Ranking nanobody variants against an Elizabethkingia DUF3168 protein

Target, a DUF3168 domain-containing protein from Elizabethkingia: MNSQQLNSVTYKILNKSSELVTTLGGSIYKGNFRPTDSLKDDICVNVLALTDRSPQIGIANINIYVADQKQTIYGKENNVPNYSRLSQLSDLVEKALNDGLTDPEFENIGFSILENRDFQNEGNTRPEHYQNIRVQYIIT

Starting nanobody: QLQLVESGGGLVQAGGSMRLSCAASGTISDYIAGWHRQAPGKQRELVAKIGKYGSWYDDSVKGRFTISRDNTKNTVYLQMNSLKVEDTAVYYCAARDSGSGEFDYWGQGTQVTVSS

Predicted structure:
Amino acid sequence: MNSQQLNSVTYKILNKSSELVTTLGGSIYKGNFRPTDSLKDDICVNVLALTDRSPQIGIANINIYVADQKQTIYGKENNVPNYSRLSQLSDLVEKALNDGLTDPEFENIGFSILENRDFQNEGNTRPEHYQNIRVQYIIT
Amino acid sequence: QLQLVESGGGLVQAGGSMRLSCAASGTISDYIAGWHRQAPGKQRELVAKIGKYGSWYDDSVKGRFTISRDNTKNTVYLQMNSLKVEDTAVYYCAARDSGSGEFDYWGQGTQVTVSS
């Protein structure tokens, strides 16, 4: 399997979750195809590394982009992370990945979550944060 | 091949209500269904979608529009209340398969015109 095929596997696993896809207002993208001017909550999947020998070991990021909330602090509006929305969508991604473990289409693929942290996204026109879920794959 | 046919569009005054219907040729519960709209000179935009376990609304219509479906009739509805002139558009019913990244099945569209 190559990195583009592994990226497509992740993309398909997430899109098979009706709850995730319905709850997400935007789209799921592979790699760098999310528009920098997107005003929607989106997901990006990107394979960082993949070994060439069986069993292959892969590392991927799943980034969940969510609009910031406005909060008034000392009479001024500030942009703060929407932790509730980030948590909701992160839980749905994790559920979708776990459902993939029992899906016969992906029987040769195992995965585990290595990291799950939030970051400010300074590269988009919308004030937003993203949740980074780092996934390790084992492919036999 | 899933076929989708919209009905219920027309002329309505601002503040009024209208219900759109979308008849599907297959089992609509197997899909995520959505309503999109396209105003003159603008890009098509997703307004609402409904899946097995819930629904989603664009912020511009939240609280005013309700998406629903009747699986026994294979029909998806969009109830539009408190209509504004800005809601004037062609409304399209759409559906997508499980695992697809995009809406693959589209209706012909129905015109909604909101007059002041």

The site on the target consisted mainly of helical residues, including Y11, N15, K16, S18, E19, V21 and T22, together with loop residues such as G25 and K40. All structures and binding outcomes described here were computed, and none has been measured.

In the starting nanobody, I32 of CDR1 rested against target V21. In CDR2, K49 hydrogen-bonded to the backbone of target V21 and L24 and lay against T22, while the backbone of K52 bonded to target S18. Nanobody Y53 and W56 met target E19 and G25, respectively. In CDR3, R96 and the backbone of G99 both hydrogen-bonded to target N15. Each mutant was made from the working design, the highest-ranked sequence up to that point, and compared with it.

Mutant 1. G54T+W56Y, both in CDR2, gave a large predicted gain. Glycine had only grazed target T22, whereas threonine packed against it, and tyrosine took over the tryptophan's place on target G25. Threonine may have filled a small gap, or the smaller ring may have suited the loop better, but their shares could not be separated. Both edits entered the working design.

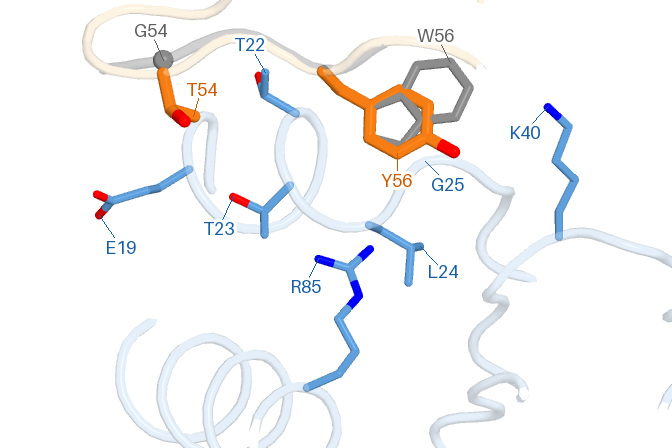
G54T+W56Y near target T22, G25 and K40, with old side chains in gray, new ones in orange and target residues in blue. Throughout, dashed lines are the polar contacts of just the one model drawn; some don't hold up in repeat predictions, and the text doesn't count them.

Mutant 2. T54E+S55T ranked about level with the working design and was not kept. Glutamate retained the contact with target T22 and reached E19, so added packing may have been offset by repulsion between two negative charges. Its CDR2 neighbor at position 55 only brushed target T22, as either serine or threonine.

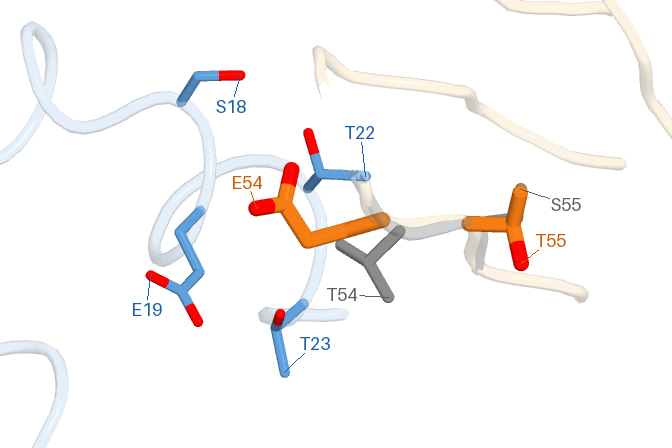
T54E+S55T beside target S18, E19, T22 and T23.

Mutant 3. G101E, in CDR3, had a strongly negative predicted effect. Glutamate lay against target Y11, where glycine had made only faint contact with Y11 and N15. Elsewhere, nanobody S98 gained a hydrogen bond to the target K16 backbone, and K52 lost its bond to target S18. This suggests that making room for the side chain shifted the wider interface.

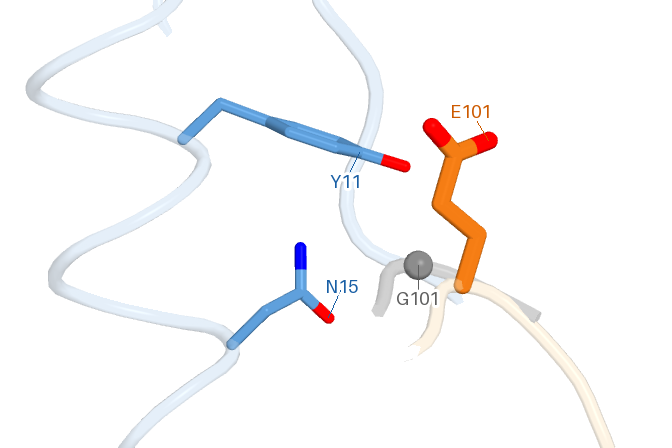
G101E with target Y11 and N15.

Mutant 4. R96K+S98E ranked far lower. In CDR3, R96 had bonded to the backbone of target N15 and packed against V21, while S98 had skimmed target N15 and K16. The mutant could not be placed reliably on the target, so its contacts offered no explanation.

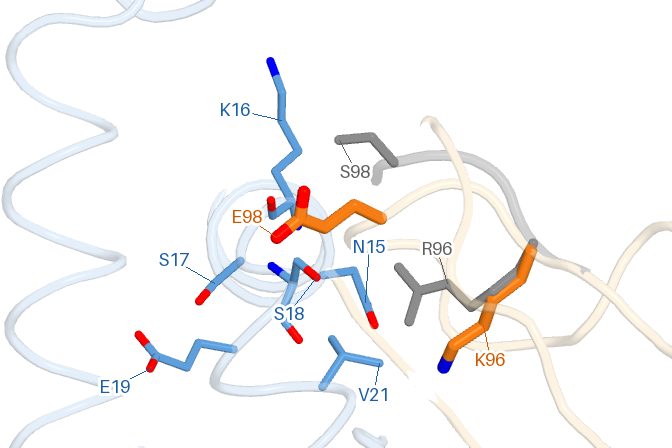
R96K+S98E, overlaid on the working design's pose, near target N15, K16, S18 and V21.

Mutant 5. R96S alone was a much poorer predicted binder. Serine held no consistent contact with the target, giving up both the hydrogen bond to N15 and the packing against V21. It was probably too short to reach them.

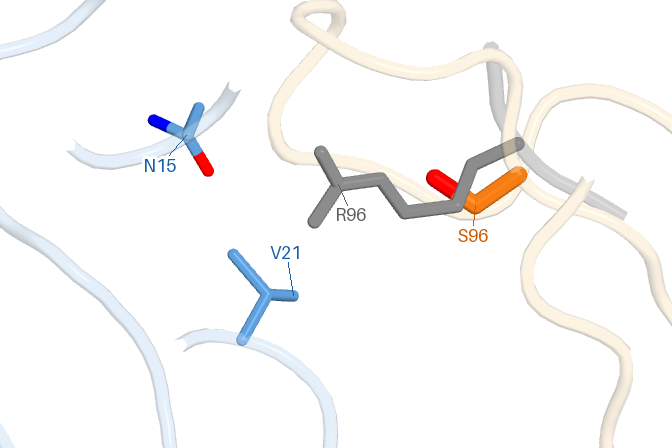
R96S with target N15 and V21.

Mutant 6. I32L+R96N brought a large predicted loss. Isoleucine in CDR1 had rested on target S18 and V21, and arginine had spanned target N15 and V21. Both edits therefore altered side chains around the same hydrophobic residue, but the mutant's modelled position was too uncertain to show what either did.

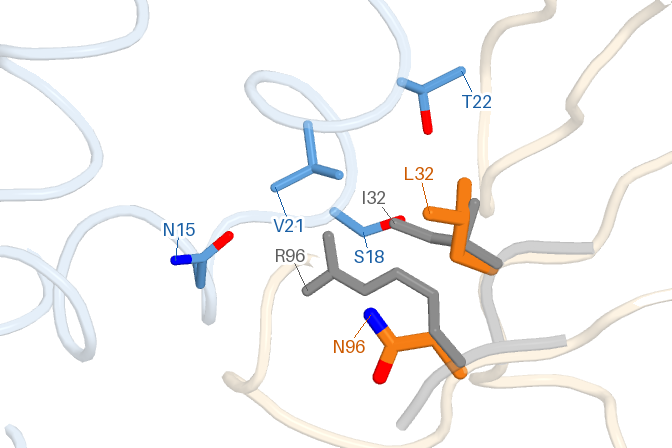
I32L+R96N near target N15, S18, V21 and T22.

Mutant 7. D58A+S100T was expected to be a far weaker binder. Alanine removed the CDR2 charge that had formed a salt bridge with target K40, while S100 in CDR3 had hardly met target N15. The missing salt bridge is a plausible cause, though the edits were not separated and no dependable pose emerged.

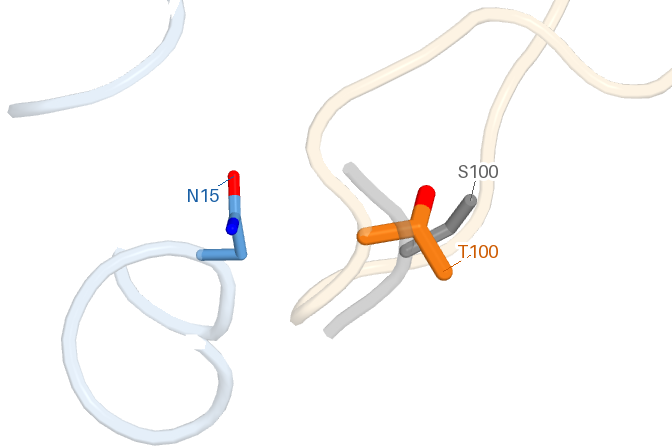
S100T, overlaid on the working design's pose, beside target N15.

Mutant 8. S98L ranked higher. Serine had made only glancing contact with target N15 and K16, whereas leucine settled against S18, probably covering more of the helical surface. Nanobody Y53 also gained packing against target E19, although I32 lost its contact with target S18. L98 joined T54 and Y56 in the working design.

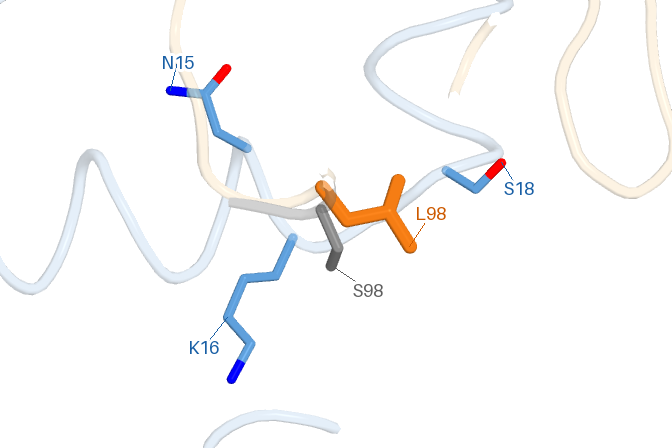
S98L with target N15, K16 and S18.

Mutant 9. For K49A+T54S, the predicted effect was strongly negative. Both original CDR2 residues had lain against target T22, and lysine had also hydrogen-bonded to the backbone of target V21 and L24. An alanine side chain cannot make those bonds, and serine lacks threonine's methyl group. Either change could have mattered, and there was no reliable pose to distinguish them.

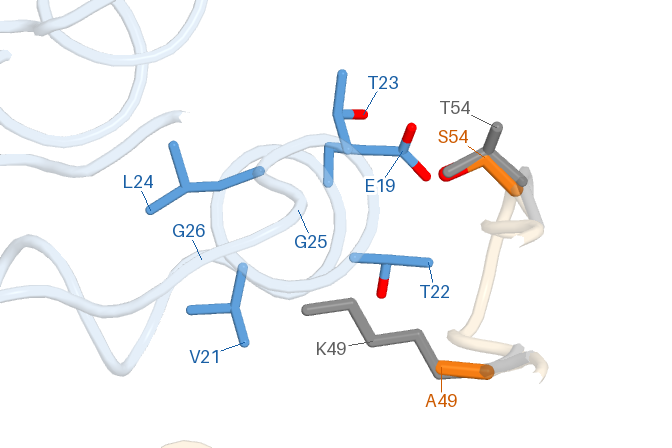
K49A+T54S, overlaid on the working design's pose, near target V21, T22 and L24.

Mutant 10. R96Y+D97S was a better predicted binder. Arginine had hydrogen-bonded to target N15 and packed against V21. Tyrosine did both and also bonded to the N15 backbone, perhaps because its rigid ring held the hydroxyl in a suitable place. Nanobody position 97 had no stable target contact before or after, but an indirect effect through CDR3 remained possible. Both edits were carried forward, and in this new working design I32 regained target S18 while L98 reached target K16.

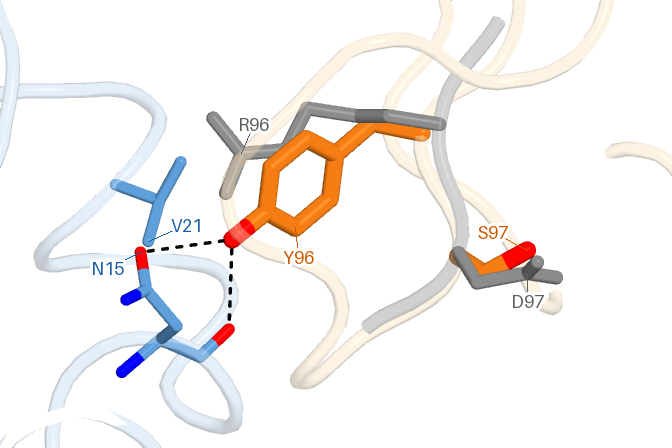
R96Y+D97S with target N15 and V21.

Mutant 11. G51H+T54H ranked far below the working design. In CDR2, H51 packed against and hydrogen-bonded to target S18, which glycine had scarcely touched, and H54 added target E19 to the existing T22 contact. However, nanobody I32 and K52 lost their contacts with target S18, and Y53 lost its packing against target E19. The two rings may have crowded out established interactions.

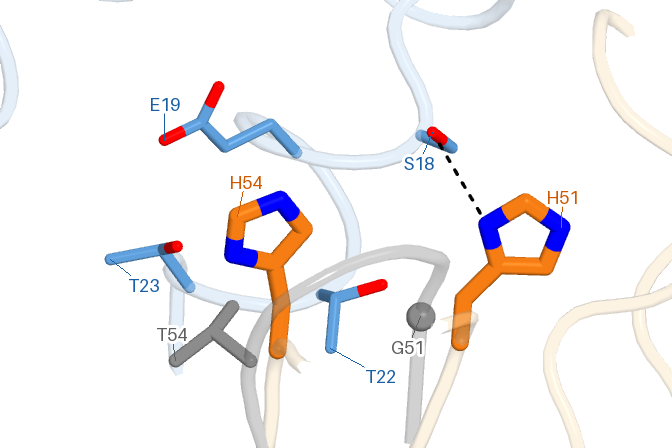
G51H+T54H beside target S18, E19 and T22.

Mutant 12. L98W produced a large predicted loss. Leucine had lain across target K16 and S18, but tryptophan kept only S18. Since leucine had outranked serine here, this CDR3 position seemed to suit a medium-sized aliphatic group better than a broad, rigid ring.

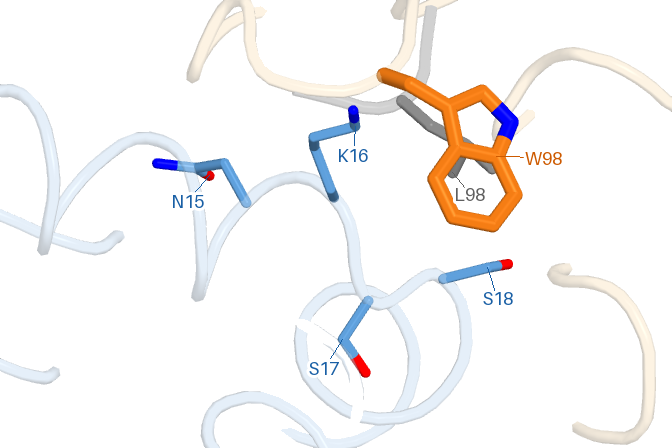
L98W near target N15, K16 and S18.

Mutant 13. Y56R+G99R was expected to bind much more weakly. Y56 in CDR2 had covered target G25, and G99 in CDR3 had shared a backbone-to-backbone hydrogen bond with target N15. Losing the flat ring or crowding that close backbone approach could account for the result, but the mutant had no trustworthy pose.

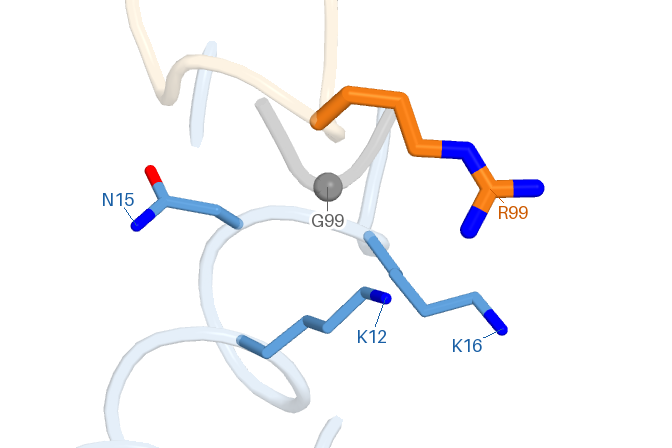
G99R, overlaid on the working design's pose, near target K12, N15 and K16.

Mutant 14. T54G+Y96R, which restored two starting residues, ranked far lower. Glycine again only grazed target T22. Arginine kept target V21 and a hydrogen bond to N15 but lacked tyrosine's bond to the N15 backbone, and nanobody I32 slipped off target S18. This supported the value of T54 and Y96 as a pair.

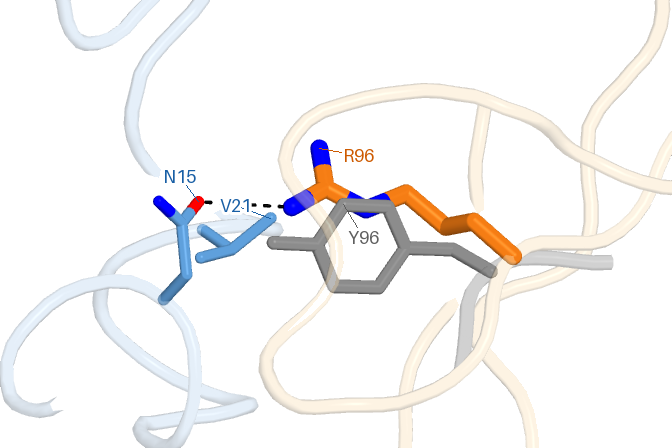
Y96R with target N15 and V21.

Mutant 15. L98H+G101Q, both in CDR3, had a large negative predicted effect. A polar ring replaced the leucine that had covered target K16 and S18, and glutamine added bulk where glycine had sat lightly by target Y11 and N15. The new contacts could not be modelled with confidence, leaving the cause open.

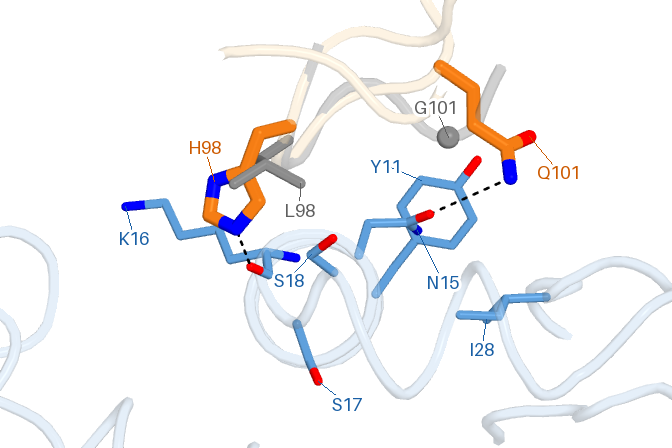
L98H+G101Q near target Y11, N15, K16 and S18.

Mutant 16. I32V+G101Y was a far poorer predicted binder. Valine preserved the CDR1 contacts with target S18 and V21. Unlike glycine, Y101 packed against target Y11 and formed a backbone hydrogen bond with it. Nanobody G51 gained a bond to target T22, but Y96 lost its bond to the target N15 backbone. Bulk at position 101 may have displaced CDR3, although a cost from valine could not be excluded.

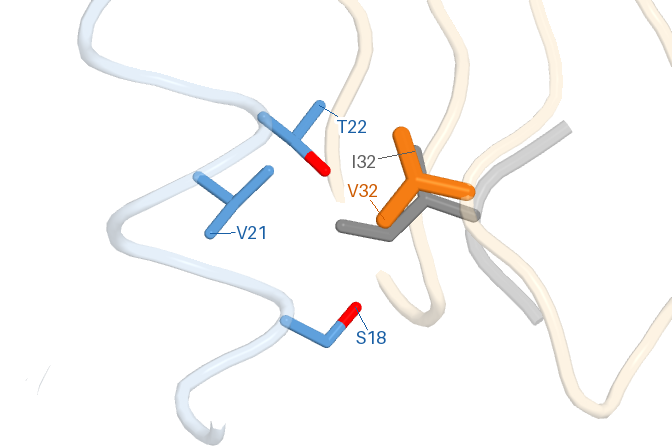
I32V beside target S18, V21 and T22.

Mutant 17. Y96K gave a predicted loss. Lysine still lay against target V21 but made none of tyrosine's hydrogen bonds to target N15. Reaching the hydrophobic residue appeared to be only part of this position's job.

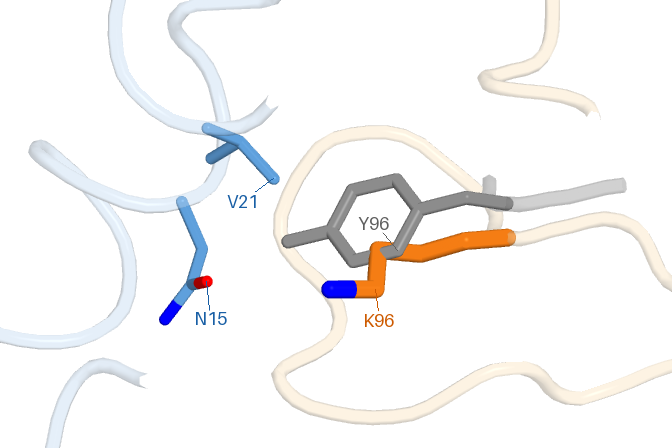
Y96K with target N15 and V21.

Mutant 18. S100T+G101Q ranked much lower. Position 100 lost its faint contact with target Y11, while Q101 packed against and hydrogen-bonded to that residue, which glycine had only skimmed. Meanwhile, nanobody Y96 lost its hydrogen bonds to target N15, and I32 lost target S18. Closer contact with Y11 again seemed to come at the expense of more useful interactions.

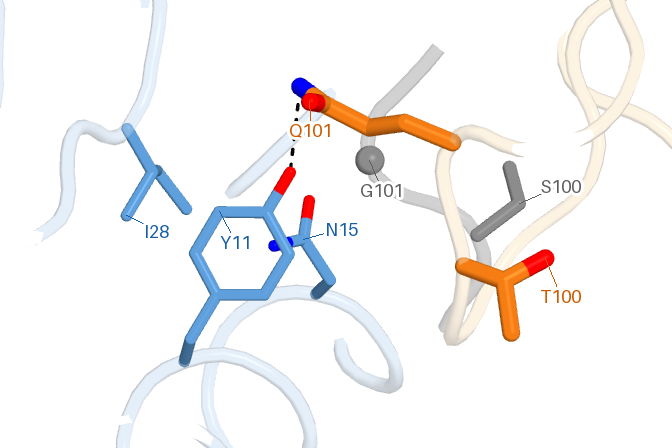
S100T+G101Q near target Y11, N15 and I28.

The best design overall was mutant 10, carrying G54T+W56Y+R96Y+D97S+S98L. It ranked far higher than the start, and its interface was predicted with confidence.

Final nanobody: QLQLVESGGGLVQAGGSMRLSCAASGTISDYIAGWHRQAPGKQRELVAKIGKYTSYYDDSVKGRFTISRDNTKNTVYLQMNSLKVEDTAVYYCAAYSLGSGEFDYWGQGTQVTVSS

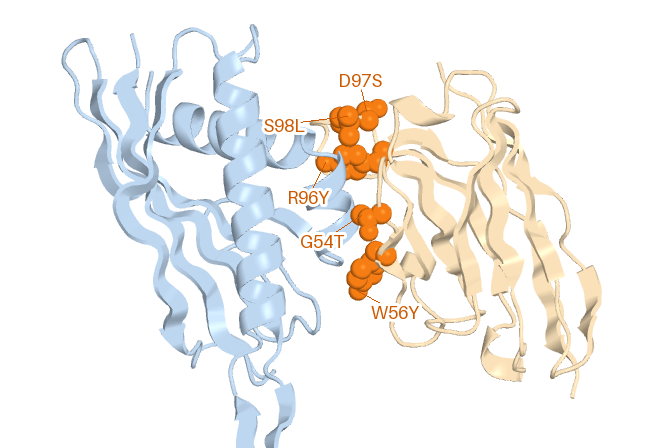
The whole final complex, with the target in pale blue, the nanobody in pale orange and side chains that differ from the start as orange spheres.

The predictions favor a binder that holds the target's helical surface from N15 to T22. In CDR3, position 96 needs a side chain that can both reach target V21 and hydrogen-bond to N15. Tyrosine, introduced alongside S97, did this best, while serine and lysine fell short. Position 98 favors leucine over serine or tryptophan beside target K16 and S18, and G99 supplies a backbone bond to target N15.

Elsewhere, the favored design has aliphatic I32 against target S18 and V21, compact T54 against target T22, and aromatic Y56 over target G25. Its polar contacts include K49 with the target V21 backbone, the K52 and Y53 backbones with target S18 and E19, and acidic D58 with target K40. These preferences are less certain because none was tested by a single edit.

The predictions disfavor replacing nanobody G101 with a large residue, putting histidines at both 51 and 54, and trimming side chains that make polar contacts. Several bulkier mutants gained local contacts yet ranked far lower, so a new contact should be weighed against what the rest of the interface gives up, especially at target N15 and S18.